# Reading the interface between a minibinder and a LytTR-type protein

We start with a minibinder of 74 residues, folded into three helices. Its first helix and the beginning of its second lie against a helix of the target, while its third helix reaches across the target's strands and loops. That target is an HTH LytTR-type domain-containing protein from Bacteroides sp. CAG:462.

Target sequence: MDYLLKPISYKEFLEASNKALAWFEMKEASQNAANGHGEGTDNGDVFIYVKSDYKLIQIRLDDILYIEGLKDYVKIYLEHEPRPILSLMSLKSVEEHLPSSRFLRVHRSYIVQKSKIRLIDRGRIVFGKEYIPISDSYKQELQSYLNNKTIQ

Starting binder: EPDLDEIFAKIETRAEALFYYGFFRGLFLKEMYKIRKDYEDGEITEDDYEMLMDFAQRRFNYLEELYKEWLANN

The two are predicted to dock like this:
């Protein structure tokens, strides 16, 4: 591994780091100024793009069962896929980019697609063998949705 | 997460390349340490540990490839 064999001077290091800091400051200012509204809805919100492994991955909304927040990551669980898609992003950011008509936050760590809910058992949403909790602070909207869809 | 492709495309000197490489290498090592600590503390499952560690390792390997390619071309 030859990339560390050539020494650099303290002056060269300072110049490189100062240039990098200036570049990051300019980049951050540009990103804050270029925050256009991301309302690119087409054909009833068919898909989204998610960064994973430095690639953009297209995900069909109809394939999403639920999304789990795990530390600094999200796990996006897709129908008929045993492994979720991983992305370095917050659950809040995911929630903001999904249509609220279809997706609902039910717990600080979970977003579910309402049309994919087939069973609620003992206050938990069931996807296969997984039981998703519904926290008290998030349950009002889900309860309203269920009340509207429940035959009395 | 920073766009490594964009960053390395704008690097002009070996000192800059070494600085960015060392900086991001440190961030990846910190990420891997945190995943292991969370697992040891019982905060994530063994399956989650393996999944997150594999994900971090693939992204770390991508940084290594970018740095090697930059050095080879500069």
């Amino acid at each position: 591994m030859d990339y560390l064999l050539k020494p650099i001077s303290y002056k060269e290091f300072l110049e490189a780091s100062n240039k990098a800091l200036a570049w990051f400051e300019m980049k951050e200012a540009s990103q804050n100024a270029a925050n256009g509204h991301g309302e690119g809805t087409d054909n009833g919100d068919v898909f989204i793009y998610v960064k994973s492994d430095y690639k953009l991955i297209q995900i069909r909304l109809d394939d999403i069962l639920y999304i789990e927040g795990l530390k600094d990551y999200v796990k996006i669980y897709l129908e008929h896929e045993p492994r979720p898609i991983l992305s370095l992003m917050s659950l809040k950011s995911v929630e903001e980019h999904l249509p609220s008509s279809r997706f609902l936050r039910v717990h600080r760590s979970y977003i579910v697609q309402k049309s994919k809910i087939r069973l609620i058992d003992r206050g938990r949403i069931v996807f296969g063998k997984e039981y998703i909790p519904i926290s008290d602070s998030y349950k009002q909207e889900l309860q309203s949705y269920l009340n509207n869809k429940t035959i009395q | 997460e920073p766009d490594l492709d964009e960053i390395f495309a704008k690097i002009e000197t070996r000192a800059e390349a070494l600085f960015y490489y060392g900086f991001f290498r440190g961030l990846f090592l910190k990420e891997m340490y945190k995943i292991r600590k969370d697992y040891e503390d019982g905060e994530i499952t063994e399956d989650d540990y393996e999944m997150l560690m594999d994900f971090a390792q693939r992204r770390f390997n991508y940084l290594e490839e970018l740095y090697k390619e930059w050095l080879a071309n500069n």

However plausible they look, the structures and binding effects here are all predictions, not measurements.

Binder E16 and F19 meet the target helix, and binder L52 and F55 rest on the strands. From here on, target residues are labelled as such; all others are the binder's. Each step is compared with the baseline, the best design so far.

## Step 1: M51L

M51, in the third helix, lies against target K75, P84 and L86. With leucine there, predicted affinity is about the same, so we keep methionine. Leucine holds only target L86, which suggests the other contacts add little.

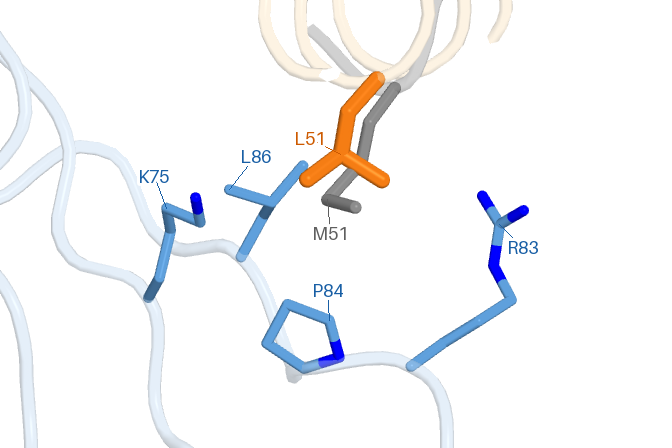
M51L beside target K75, P84 and L86, with the old side chain gray, the new one orange and target residues blue. Only one of the repeated predictions is pictured each time, with dashes for its possible hydrogen bonds; some don't hold up in repeat predictions, and the text doesn't count them.

## Step 2: A15K

A15, early in the second helix, sits against target I8 and E12. The calculation is indifferent to lysine, and the baseline stands. K15 finds no steady partner, and binder E12 loses its salt bridge to target K19, apparently at little cost.

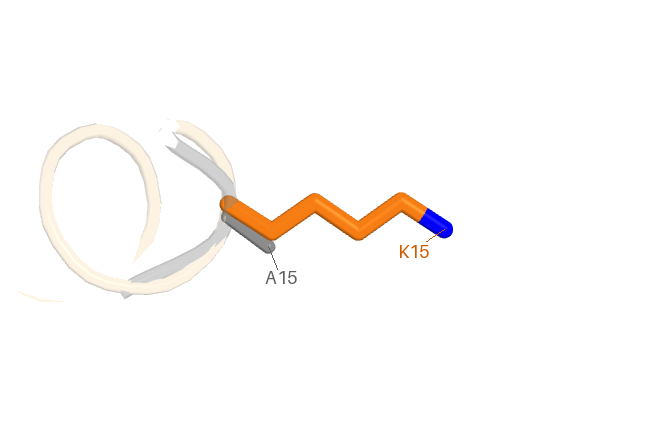
A15K, with the old binder laid onto the new pose.

## Step 3: E1D/R14W/F55M/R59K

E1 and R59 both contact target Y54 and L88, R14 grazes target K6, and F55 covers target D53, Y73 and L86. The predicted loss is large. The binder can no longer be placed with confidence, so contacts cannot tell us which mutation is responsible.

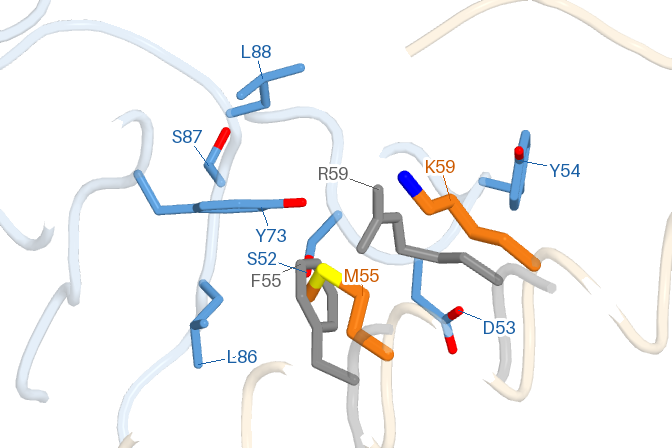
F55M and R59K near target D53, Y54, Y73, L86 and L88.

## Step 4: E1F

E1, at the binder's tip, hydrogen-bonds to target Y54 and leans on target L88. The modelled interaction gets weaker. Phenylalanine keeps target L88 but leaves the tyrosine, probably because its ring cannot replace that hydrogen bond.

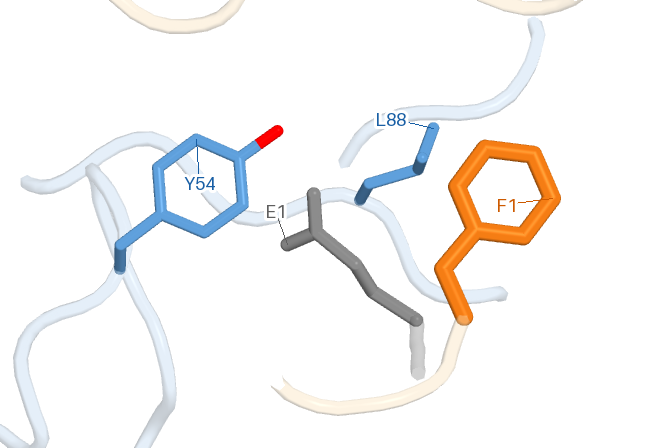
E1F with target Y54 and L88.

## Step 5: E6F/K10Q/F24N/M51L

In the first helix, E6 and K10 touch target W23, and E6 pairs with target K27. Binder F24 meets the target's own F24, and M51 lies on target K75, P84 and L86. Predicted affinity is higher, and all four mutations enter the baseline.

F6 rests on target W23 without the salt bridge, Q10 makes only glancing contact, N24 has no steady partner, and L51 keeps methionine's neighbors. Aromatic packing against tryptophan may help, but we cannot credit any one mutation.

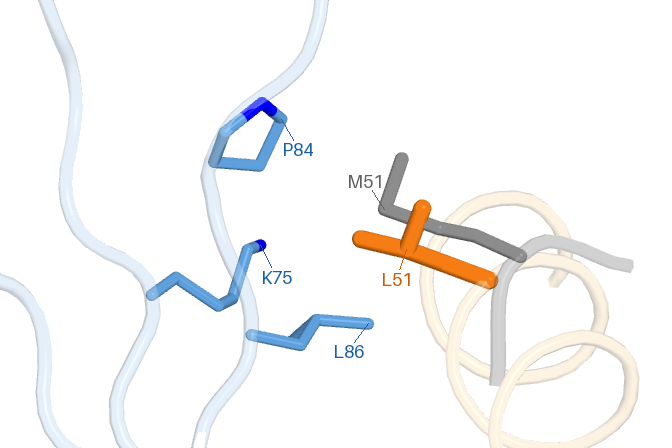
M51L with target K75, P84 and L86.

## Step 6: F19W

F19 lies along the target helix, over its F13, A16, S17 and A20. Tryptophan leaves predicted affinity roughly level and is not kept. The larger ring contacts target F24 instead, perhaps trading one hydrophobic patch for another.

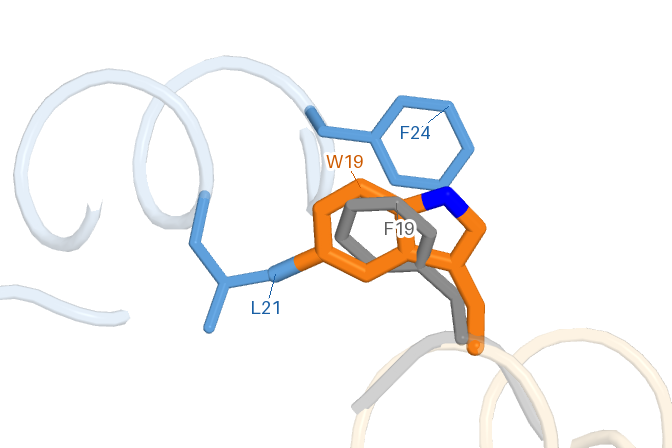
F19W near target L21 and F24, with the old binder laid onto the new pose.

## Step 7: F55W

F55, midway along the third helix, sits on target D53, Y73 and L86. The calculation strongly disfavors tryptophan here.

W55 hydrogen-bonds to target D53 and reaches target S87 and L88, while R59 loses that leucine. The bigger ring may crowd a site that fits phenylalanine. Notice that extra contacts need not improve a design.

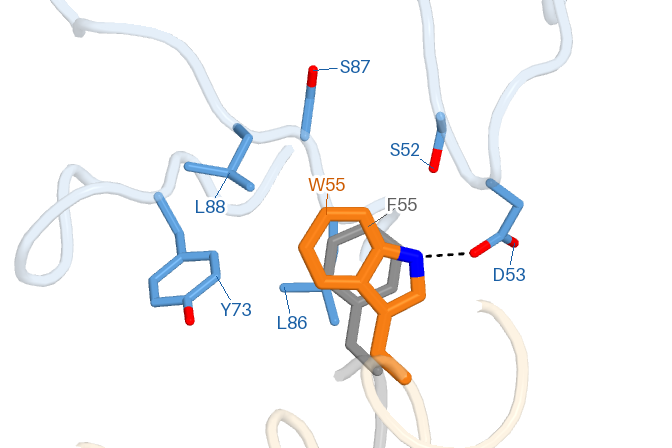
F55W among target D53, Y73, L86, S87 and L88.

## Step 8: E12I/F28N/E31K/R59H

E12 brushes target K19, F28 rests on target Y54, E31 hydrogen-bonds to target Y73, and R59 spans target D53, Y54 and L88. Predicted affinity is much lower.

I12 and N28 lack steady contacts, K31 loses the hydrogen bond, and H59 keeps only target Y54, now hydrogen-bonding to it. Looser packing around these target tyrosines is a plausible cause, though the mutations cannot be separated.

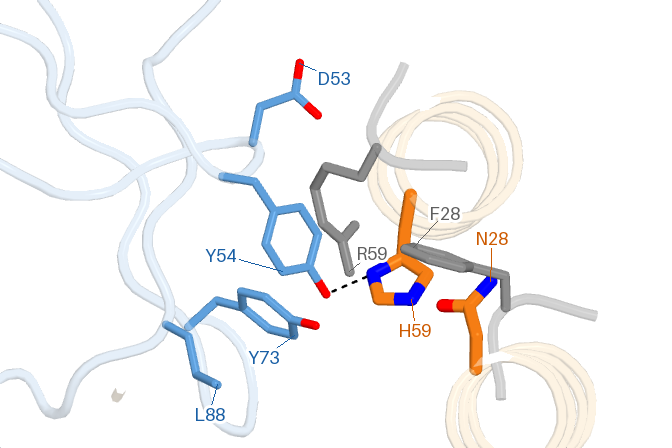
R59H and F28N with target D53, Y54, Y73 and L88.

## Step 9: E16R

E16, in the second helix, touches target A16 and forms a salt bridge with target K19. Reversing its charge makes the modelled interaction far weaker.

Arginine hydrogen-bonds to target S17 instead, the binder shifts, and E1 leaves target Y54 and L88. Losing the attraction to the lysine probably unsettles the whole pose.

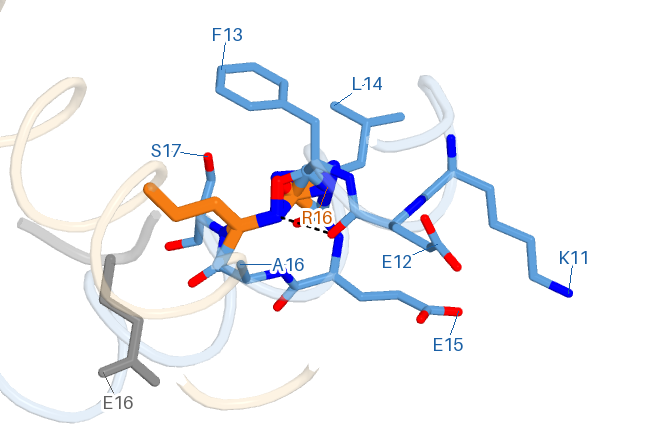
E16R beside target F13, E15, A16 and S17.

## Step 10: L4F/R14Q/D48H/F55P

L4 touches target Y54, R14 touches target Y3, D48 pairs with target K75, and F55 covers target D53, Y73 and L86. We get a large predicted loss, and no reliable placement of the binder. Proline both removes the ring and tends to break helices, making it a suspect, though an unproven one.

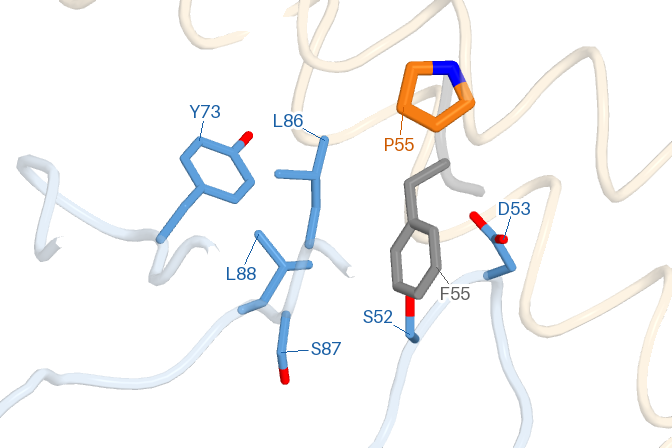
F55P with target D53, Y73 and L86.

## Step 11: Q10K

Q10 only skims target K19 and W23, and this mutation restores the original lysine. The modelled interaction hardly changes, so glutamine stays. Lysine merely grazes target K19, suggesting that position 10 contributed little in step 5.

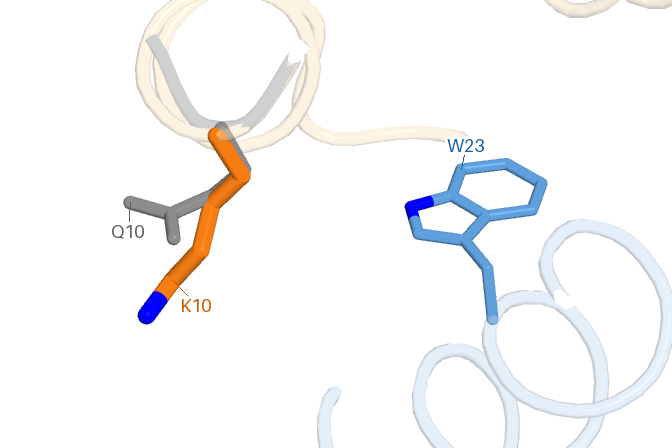
Q10K near target W23.

## Step 12: R58H

R58, in the third helix, forms a salt bridge with target D53 but also sits near the positive target R83. There is no clear predicted gain or loss, and arginine stays. Histidine scarcely reaches the aspartate, so lost attraction and relieved repulsion may cancel.

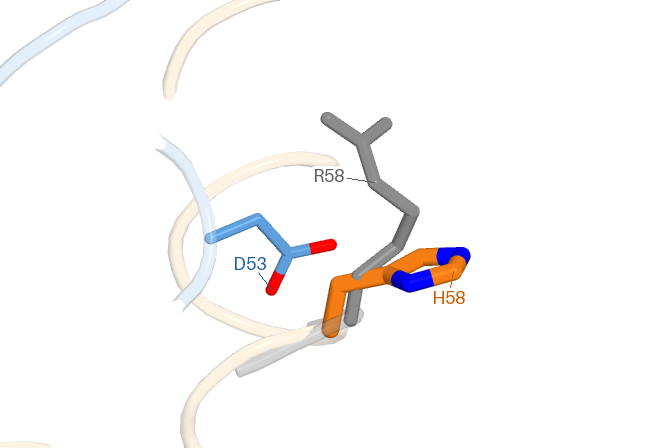
R58H beside target D53.

## Step 13: E1V/P2Y/R14M/F55Y

E1 holds target Y54 and L88, P2 brushes that tyrosine, R14 meets target Y3, and F55 lies on target D53, Y73 and L86. This set is heavily disfavored by the calculation.

V1 loses glutamate's contacts, Y2 finds target K27, and M14 grazes target I8. Y55 keeps its neighbors and hydrogen-bonds to the backbone of target D53, while R59 loses target D53 and L88. As with tryptophan, an enlarged ring may disturb R59, but the other mutations could share the blame.

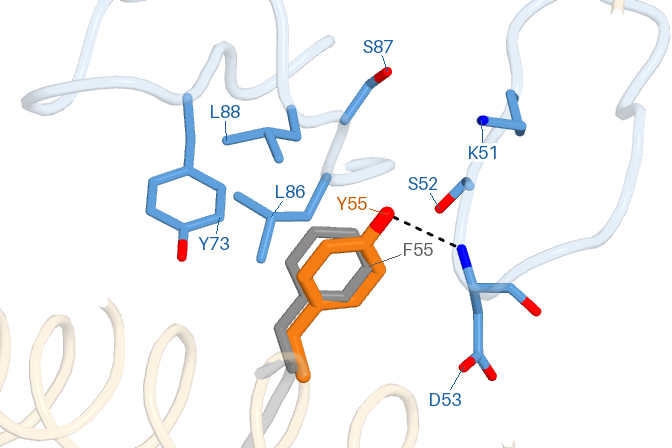
F55Y among target D53, Y73, L86 and L88.

## Step 14: L4R/A15H/E16F/D48Q

L4 touches target Y54 and A15 touches target I8, while E16 and D48 pair with target K19 and K75 respectively. Predicted affinity is lower.

H15 keeps its contact, but both salt bridges disappear, and R4 and E1 come away from target Y54. These losses probably outweigh a new salt bridge from K34 to target D72.

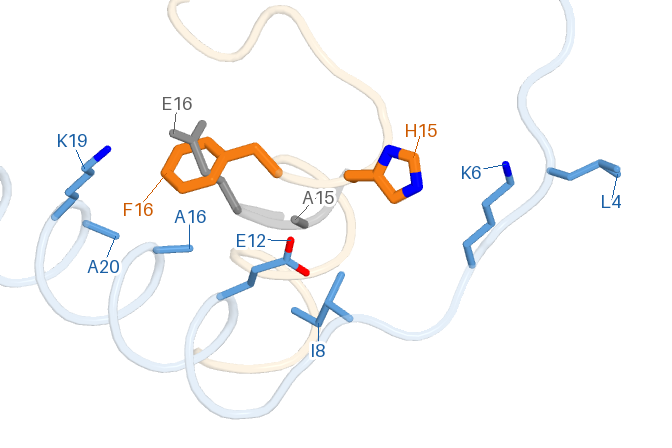
E16F and A15H near target I8, E12, A16 and K19.

## Step 15: D38Y

D38, late in the second helix, lies against target K71. The modelled interaction gets stronger, and tyrosine joins the baseline.

Y38 rests on the same lysine, whose long hydrocarbon chain suits an aromatic ring. Meanwhile, K34 exchanges its closeness to the like-charged target K71 for a salt bridge with target D72. Either effect could explain the gain.

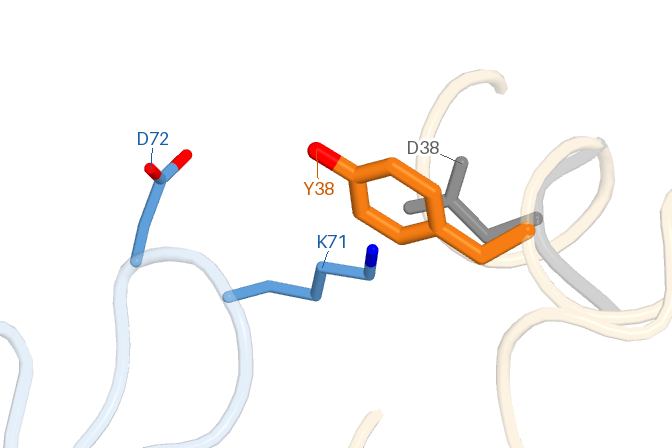
D38Y with target K71 and D72.

## Step 16: L4A/E16K/Y20H/Y21F

L4 contacts target Y54, E16 pairs with target K19, Y20 covers target A20, and Y21 has no steady partner. The result is a large predicted loss.

The binder shifts, H20 moves to target L21 and F24, and F21 remains unengaged. K16 loses the salt bridge, and A4 and E1 leave target Y54. The resemblance to step 9 points toward the charge reversal, without isolating it.

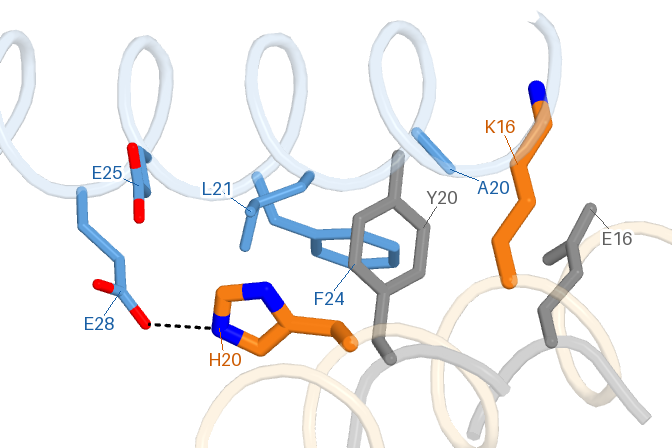
Y20H and E16K near target A20, L21 and F24, with the old binder laid onto the new pose.

## What this target wants from a binder

The best design is the baseline from step 15, carrying E6F/K10Q/F24N/D38Y/M51L. The calculation strongly favors it over the start and models its interface with confidence.

Final binder: EPDLDFIFAQIETRAEALFYYGFNRGLFLKEMYKIRKYYEDGEITEDDYELLMDFAQRRFNYLEELYKEWLANN

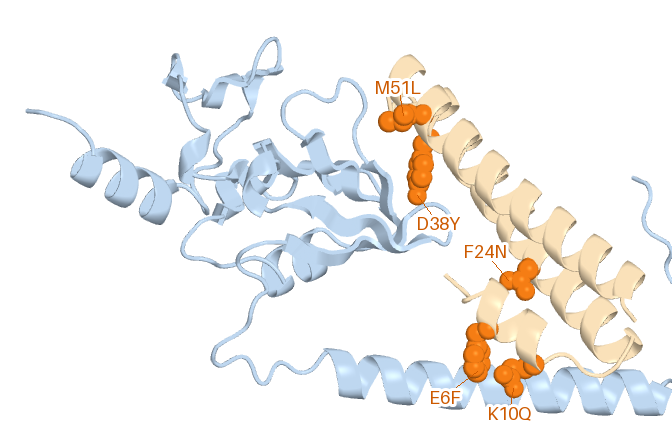
The final complex, with the target pale blue, the binder pale orange and side chains that differ from the start as orange spheres.

The predictions most clearly favor phenylalanine at binder position 55, over target Y73 and L86, and an acidic side chain at 16, facing target K19. They also prefer glutamate at 1, hydrogen-bonded to target Y54, and tyrosine at 38, against target K71. L4, F28, E31, D48 and R59 supply further packing and polar contacts and look worth keeping, although they changed only in groups.

Positions 10, 15, 19, 51 and 58 tolerate the single substitutions tried. The predictions argue against enlarging the ring at 55, placing a positive charge at 16, or stripping away the contacts around target Y54.